The starting design is a helical minibinder of 94 residues, modelled against an IS110 family transposase from Enterobacteriaceae. Every structure here is a computed model, and every effect on binding is inferred from such models rather than measured.

Target sequence: MSRLNIIGIDLAKTNFYLFSLSPEGKPGGRIKLSREKLIGWFTTQSRMIVAMEACGASHHWAREIQKTGHDVVMLPAQHVRAYQRRQKNDYNDAQAIAEACWHGTIRPVPVKTLWKVRTSS

Starting design: SYPIELLAGSLGKLQDKAAALRAGRPLSEDERERLRRAFAVWRKEAAGEFPEDVQRLMDEAFRLVIAGRLSRRELEEAERALREAEAYLRRLRQ

The two are predicted to dock like this:
């Protein structure tokens, strides 16, 4: 009962696109949020794992989202690229981010996962 | 839509905390504070977006659960309000 949903955020567009996965990796939903609504929306959500690509802008949002009570994961772009689709769908990158995070959390060994939980340098 | 996602998220958050209360675990002060913040967002952003009875159900559920320790009757009231709000949300999907 303590496994968390994962939500991937694509911060690269004017609006933010979000795609969620259940703990089992099943699609749970998607939402587009303006910059002004993002923190408010997370404030109303139960704790989840929030994944984003590591880039200049993502550190600010990671910190603000952490303040609302969520576990934030920042992923190298190279890792996300493996899950990207070619189709023109605004949610494809958010889905790729969520999938990259989910696969990192299910790796089967008792050692720490390979994903960075916080900003790398 | 954003209002519908706000209702769904708020409902889920309240259901999780009501389940903790049902299990006999009072809410921590940190949990209560996070609920107060969620309630403020709900009141600001959901105002006028739903029928009055749905608004009242959610407002009632928020106020009850934020107390963080409920009598049996109060918990039953919160759970009933949440079930009715969930039924409304399910009808929106049909």
């Amino acid at each position: 009962m303590s496994r968390l949903n994962i939500i991937g955020i694509d911060l690269a567009k004017t609006n933010f696109y979000l795609f969620s996965l259940s703990p089992e990796g099943k699609p749970g939903g998607r939402i587009k949020l303006s910059r002004e609504k993002l923190i408010g929306w997370f404030t109303t959500q139960s704790r989840m794992i929030v994944a984003m690509e590591a880039c200049g802008a993502s550190h600010h949002w990671a910190r603000e989202i952490q303040k609302t009570g969520h576990d934030v994961v920042m992923l190298p772009a190279q890792h996300v690229r493996a899950y990207q689709r070619r189709q023109k769908n605004d949610y494809n990158d958010a889905q790729a981010i969520a999938e990259a995070c989910w696969h990192g959390t299910i790796r089967p060994v008792p050692v720490k996962t390979l994903w960075k939980v916080r900003t790398s340098s | 839509s954003y209002p519908i996602e706000l209702l769904a998220g708020s409902l889920g958050k309240l259901q999780d905390k009501a389940a903790a209360l049902r299990a006999g675990r009072p809410l921590s002060e940190d949990e209560r504070e996070r609920l107060r913040r969620a309630f403020a967002v709900w009141r600001k952003e959901a105002a006028g977006e739903f029928p009055e009875d749905v608004q009242r159900l959610m407002d009632e559920a928020f106020r009850l659960v934020i107390a963080g320790r409920l009598s049996r009757r109060e918990l039953e009231e919160a759970e009933r309000a949440l079930r009715e709000a969930e039924a409304y949300l399910r009808r929106l999907r049909q």

The binder rests its first two helices against the target. On helix 1, Tyr2 lies against the target's Leu33, Lys37 and Trp41, and Glu5 against Ile31. Leu6 and Lys13 meet target Thr44, while Lys13 also hydrogen bonds to the backbone of Gln45, and Asp16 to Ser46. On helix 2, Arg34 hydrogen bonds to the target backbone at Lys67 and Thr68. Ala38 and Val41 cover the target's Thr43 and Thr44, with Val41 extending to Gly40, and Glu45 forms a salt bridge with Lys37.

Edits always refer to the binder. Each trial is compared with the parent sequence, the best design up to that point.

## Trial 1: Lys13Gln and Ala38Pro

With Lys13Gln and Ala38Pro, predicted affinity is far lower. In the parent, both residues touch target Thr44, but the variant cannot be placed reliably. Glutamine may be too short to reproduce lysine's bond to the Gln45 backbone, and proline tends to disrupt a helix. Either could be responsible, and the parent stays.

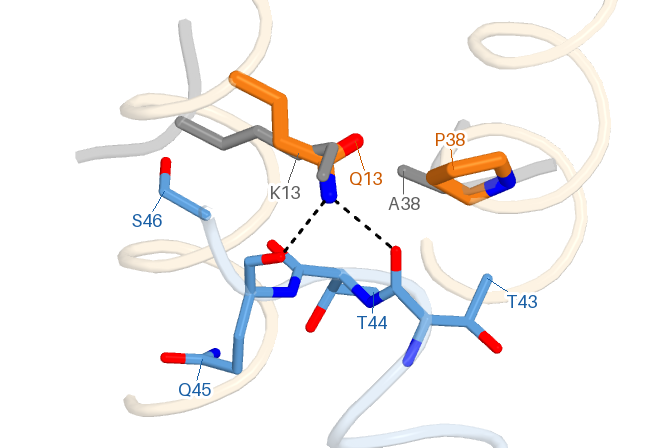
Lys13Gln and Ala38Pro near target Thr43 to Ser46, with old side chains gray, new ones orange and target residues blue. Only one of the repeated predictions is pictured each time, with dashes for its possible hydrogen bonds; the text goes by what most predictions agree on, which may be fewer bonds.

## Trial 2: Ser10Tyr and Arg34Phe

Combining Ser10Tyr with Arg34Phe is predicted to diminish binding sharply, leaving no dependable binding mode. Ser10 only grazes target Thr44, and a tyrosine may not fit there. Phenylalanine cannot make the hydrogen bonds that Arg34 gives to the target backbone. The two effects cannot be separated, and neither edit is kept.

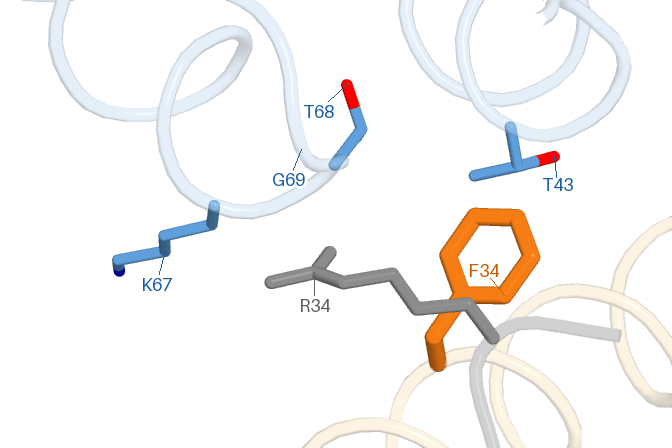
Arg34Phe beside target Thr43, Lys67, Thr68 and Gly69.

## Trial 3: Asp53Ser

Asp53Ser leaves predicted affinity essentially unchanged. The position lies on helix 3, where neither residue makes lasting contact with the target, so its charge appears to matter little. The parent keeps aspartate.

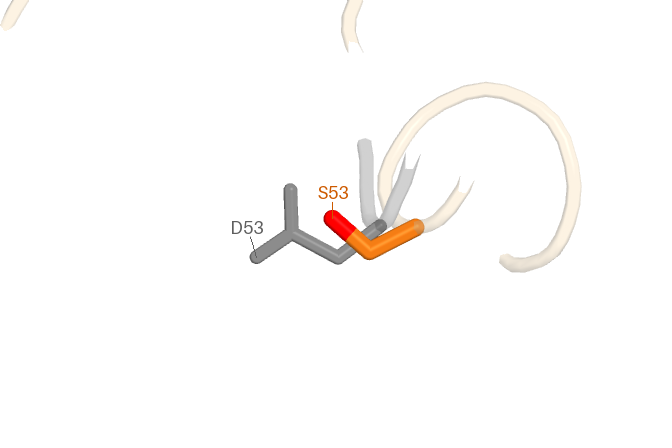
Asp53Ser, with no target residue near enough to draw.

## Trial 4: Tyr2Gln and Arg37Thr

Predicted affinity falls steeply with Tyr2Gln and Arg37Thr, and the pose becomes uncertain. Glutamine lacks the broad ring that covers target Leu33, Lys37 and Trp41, a plausible cause. However, threonine also replaces an arginine that brushes the target's Thr43 and Lys67, so the blame is unsettled. Both edits are dropped.

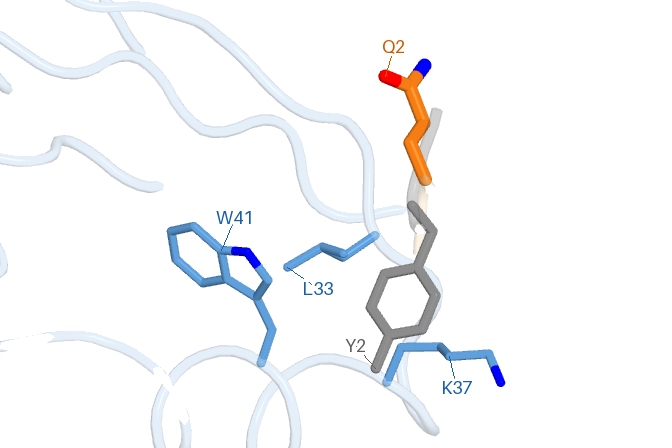
Tyr2Gln, overlaid on the parent's pose, near target Leu33, Lys37 and Trp41.

## Trial 5: Asp30Leu and Arg34Tyr

Asp30Leu together with Arg34Tyr is predicted to boost binding. Tyr34 gives up arginine's hydrogen bonds and instead rests against target Thr68 and Gly69, where glycine's lack of a side chain can let a flat ring approach closely. The binder's Arg37 now bonds to the Lys67 backbone, while its Glu45 loses the salt bridge to target Lys37.

Position 30 has no persistent target contact before or after, though leucine may help by favoring the helix. The gain belongs to the pair, and both edits enter the parent sequence.

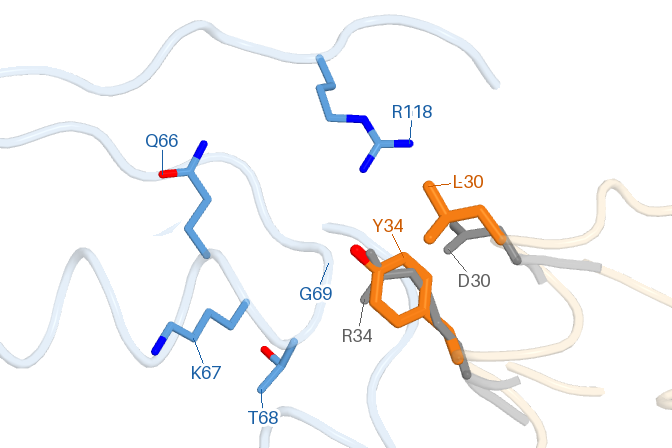
Arg34Tyr and Asp30Leu with target Gln66 to Gly69 and Arg118.

## Trial 6: Arg25His

Arg25His gives a much lower predicted affinity and no trustworthy pose. Arg25 sits in a binder loop without a stable target contact, so the contacts do not explain the loss. Arginine is retained.

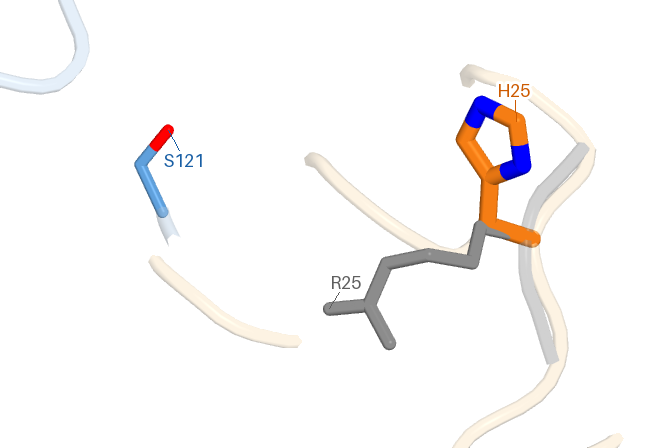
Arg25His, overlaid on the parent's pose, near target Ser121.

## Trial 7: Gly9His and Asp16Tyr

For Gly9His with Asp16Tyr, predicted affinity is much lower, and the complex is poorly defined. Gly9 lightly touches target Thr44 and Gln45, where a ring might force the chains apart. Replacing Asp16 removes the carboxylate that bonds to target Ser46. Either change could do the damage, and the parent stands.

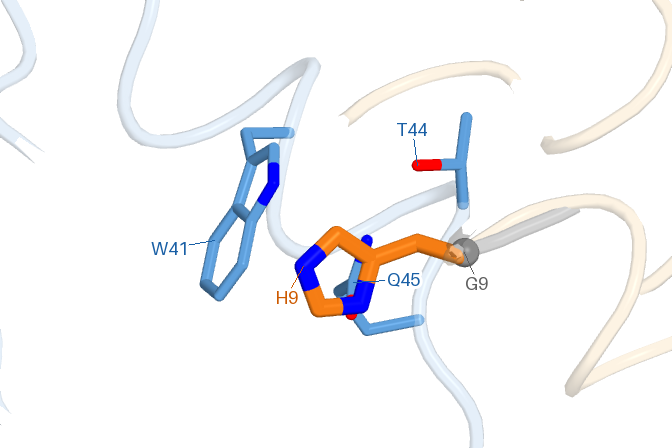
Gly9His, overlaid on the parent's pose, near target Trp41, Thr44 and Gln45.

## Trial 8: Ala38His

Ala38His alone is predicted to diminish binding greatly. The alanine methyl just reaches target Thr43 and Thr44 in this parent, and with histidine no convincing pose emerges. A light contact need not mean spare room: the helices probably approach too closely for a ring. Alanine stays.

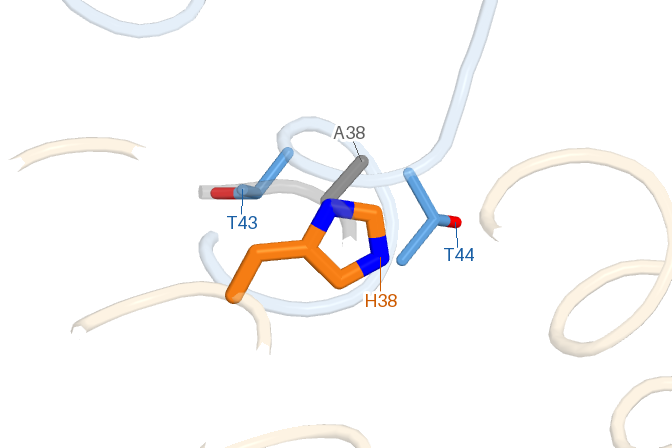
Ala38His facing target Thr43 and Thr44.

## Trial 9: Tyr2Gln and Tyr34Glu

Tyr2Gln paired with Tyr34Glu lowers predicted affinity drastically, and the binder's placement becomes unreliable. One ring is removed from the target's Leu33, Lys37 and Trp41, the other from Thr68 and Gly69. Flexible polar side chains probably cover these surfaces poorly, although the trial cannot apportion the loss. Both tyrosines remain.

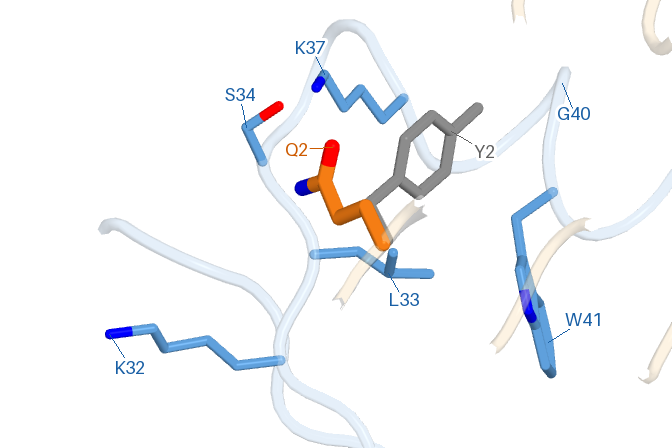
Tyr2Gln, overlaid on the parent's pose, with target residues including Leu33, Lys37 and Trp41.

## Trial 10: Glu5Val and Leu30Val

With Glu5Val and Leu30Val, predicted affinity is lower. Val5 meets target Trp41 in place of the Ile31 that glutamate reaches, and position 30 remains clear of the interface. The new nonpolar contact brings no net benefit, perhaps because beta-branched valine suits a helix less well than either residue it replaces. The pair is set aside.

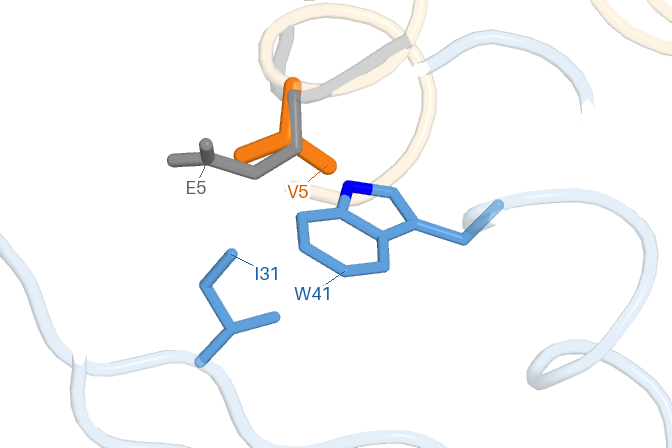
Glu5Val beside target Ile31 and Trp41.

## Trial 11: Tyr2Asp

Tyr2Asp is predicted to diminish binding severely, with no well-defined complex. Aspartate might seem a good partner for target Lys37, but it cannot replace a ring spread across that residue, Leu33 and Trp41. This single edit suggests that the patch favors broad nonpolar contact over a complementary charge. Tyr2 is kept.

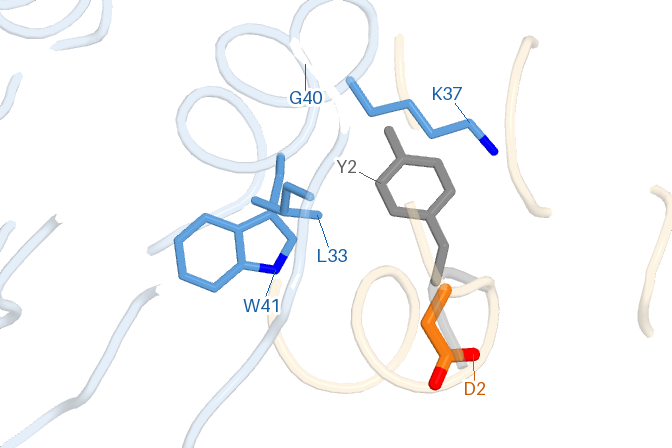
Tyr2Asp, overlaid on the parent's pose, near target Leu33, Lys37, Gly40 and Trp41.

## Trial 12: Leu11Ile

Predicted affinity is higher with Leu11Ile. Neither isomer holds a contact with the target, so the interface offers no direct explanation. The shifted branch may adjust how helix 1 sits within the binder, but that is conjecture. Ile11 joins the parent sequence.

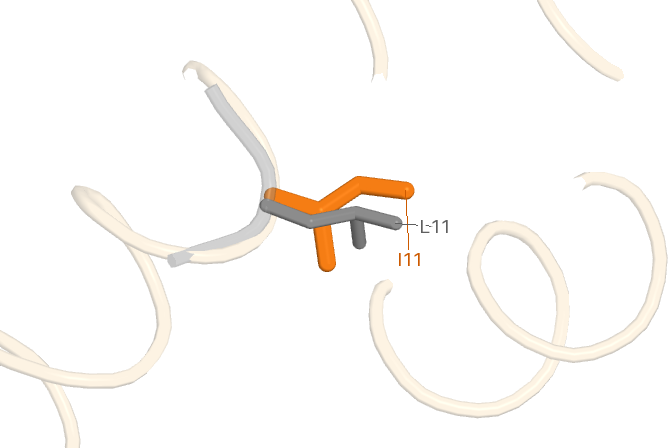
Leu11Ile, with no target residue within drawing range.

## Trial 13: Ile4Glu

Ile4Glu is predicted to diminish binding. Position 4 makes no sustained target contact in either form, leaving the cause unclear. An added charge or lost nonpolar surface might unsettle the start of helix 1. The parent keeps isoleucine.

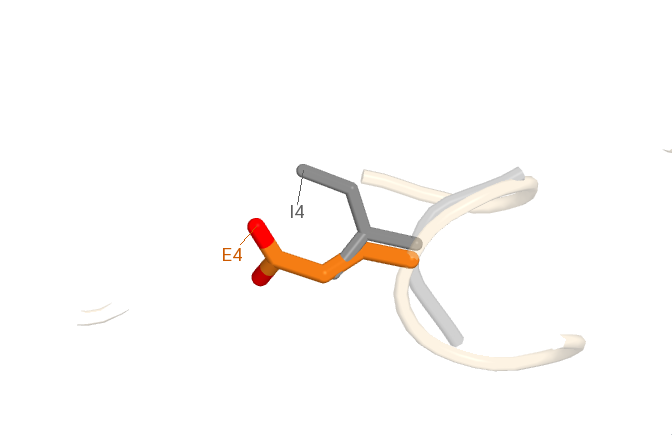
Ile4Glu, with no target residue close enough to show.

## Trial 14: Gly12Ser and Trp42Thr

Gly12Ser and Trp42Thr together bring a large drop in predicted affinity. Ser12 skims target Ser46 as glycine does, and Thr42 gains a faint contact with Thr44 that tryptophan lacks. Elsewhere, the binder's Lys13 loses its packing against Thr44 and Gln45, and Ala38 against Thr43. Removing a bulky tryptophan may shift the helices, though the serine could also contribute. Neither edit is adopted.

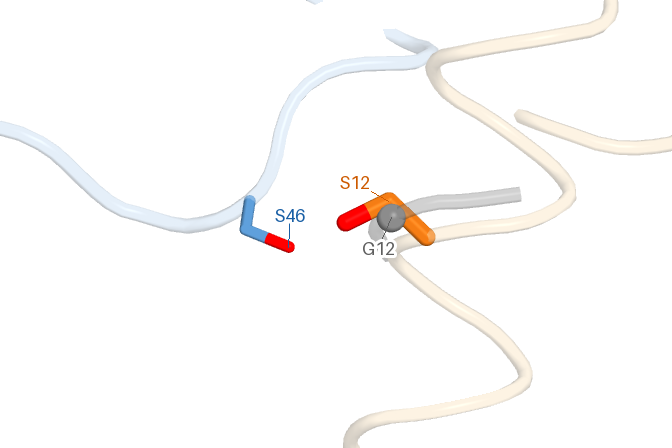
Gly12Ser next to target Ser46.

## Trial 15: Leu6Asp

Predicted affinity is far lower for Leu6Asp, which yields no credible pose. In this parent, Leu6 nestles against target Trp41 and Thr44. A carboxylate there would probably have to shed water without finding a compensating charge. Leucine is retained.

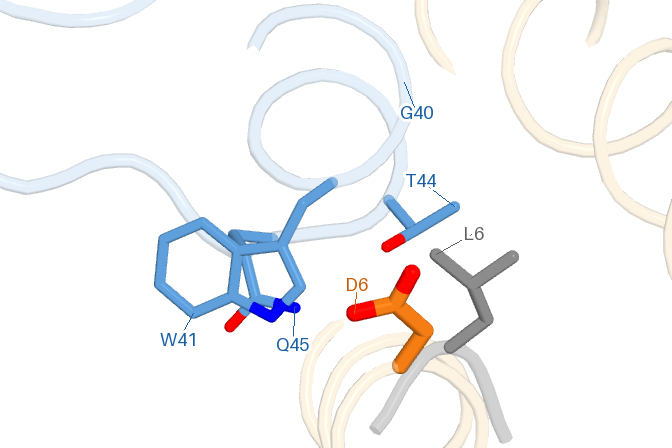
Leu6Asp, overlaid on the parent's pose, near target Gly40, Trp41, Thr44 and Gln45.

## Trial 16: Tyr2Met and Val41Ala

Tyr2Met with Val41Ala is predicted to diminish binding markedly, and the binding mode is left in doubt. Tyr2 here contacts target Leu33 and Lys37, while Val41 covers Gly40, Thr43 and Thr44. Both replacements are nonpolar but smaller, suggesting that size and shape matter at one or both sites. The parent is unchanged.

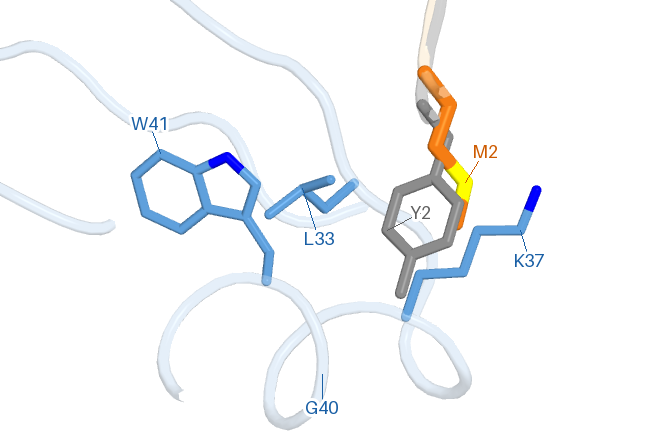
Tyr2Met, overlaid on the parent's pose, near target Leu33, Lys37, Gly40 and Trp41.

## Trial 17: Glu5Asp and Tyr34His

Under Glu5Asp and Tyr34His, predicted affinity is much lower. Glutamate's packing against target Ile31 gives way to glancing contacts with Ile31, Trp41 and Gln45. Likewise, histidine only brushes Lys67, Thr68 and Gly69, where tyrosine sits firmly on the latter two. Each replacement resembles the original but may lack its reach, and neither is carried forward.

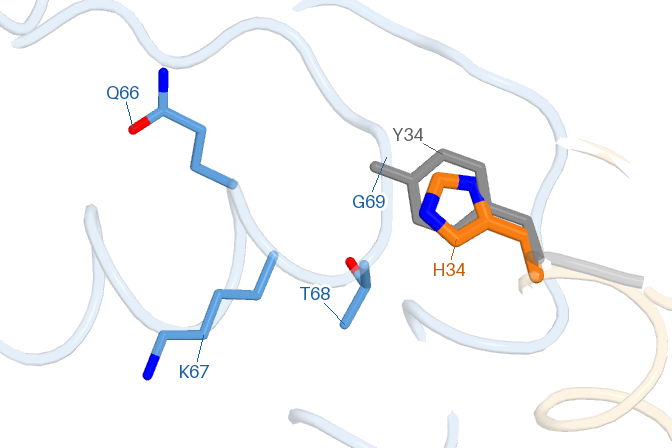
Tyr34His beside target Gln66 to Gly69.

## Trial 18: Lys13Arg

Lys13Arg preserves the charge, yet predicted affinity is far lower. Arginine still bonds to the target's Gln45 backbone, adds a bond to the Thr43 backbone, and lies against Gln45 and Ser46. However, the packing against Thr44 and the bond from the binder's backbone to Ser46 disappear, as does Ala38's contact with Thr43. The bulkier guanidinium group seems to disturb a close fit, and lysine stays.

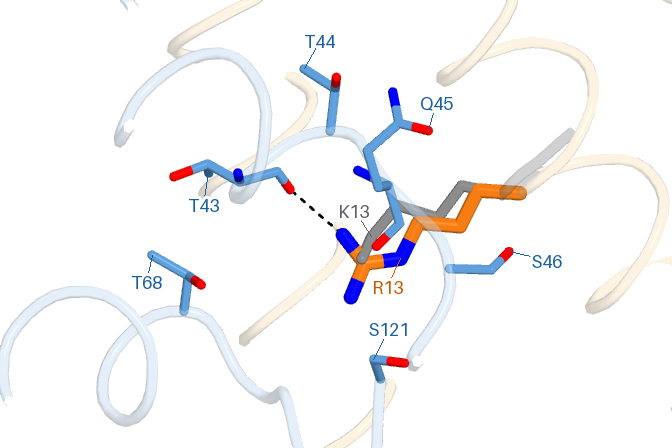
Lys13Arg with target residues including Thr43 to Ser46 and Thr68.

## The resulting design

The best design carries Leu11Ile, Asp30Leu and Arg34Tyr. Its predicted affinity is far higher than that of the start, and its interface is modelled with confidence.

Final sequence: SYPIELLAGSIGKLQDKAAALRAGRPLSELEREYLRRAFAVWRKEAAGEFPEDVQRLMDEAFRLVIAGRLSRRELEEAERALREAEAYLRRLRQ

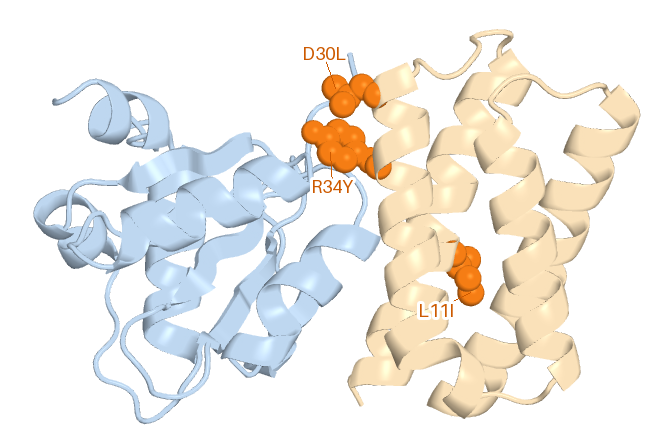
The whole final complex, with the target pale blue, the binder pale orange and side chains that differ from the start as orange spheres.

## What the target wants

The predictions favor close coverage of the target helix from Lys37 to Thr44 and its neighbors. On binder helix 1, that means tyrosine at position 2 against Leu33 and Lys37, leucine at 6 against Trp41 and Thr44, and lysine at 13 along Thr44 to Ser46. On helix 2, a small residue at 38 suits the approach to Thr43. Single edits support each of these choices.

Paired edits give less certain support for Glu5 reaching the target's Ile31, Asp16 bonding to Ser46, Tyr34 lying on Thr68 and Gly69, Arg37 bonding to the Lys67 backbone, and Val41 covering Gly40, Thr43 and Thr44.

The models argue against aspartate at binder positions 2 and 6, a ring at 38, and arginine at 13. They also advise care away from the interface, where Ile4, Ile11 and Arg25 are preferred to the alternatives tried, for reasons the contacts do not reveal.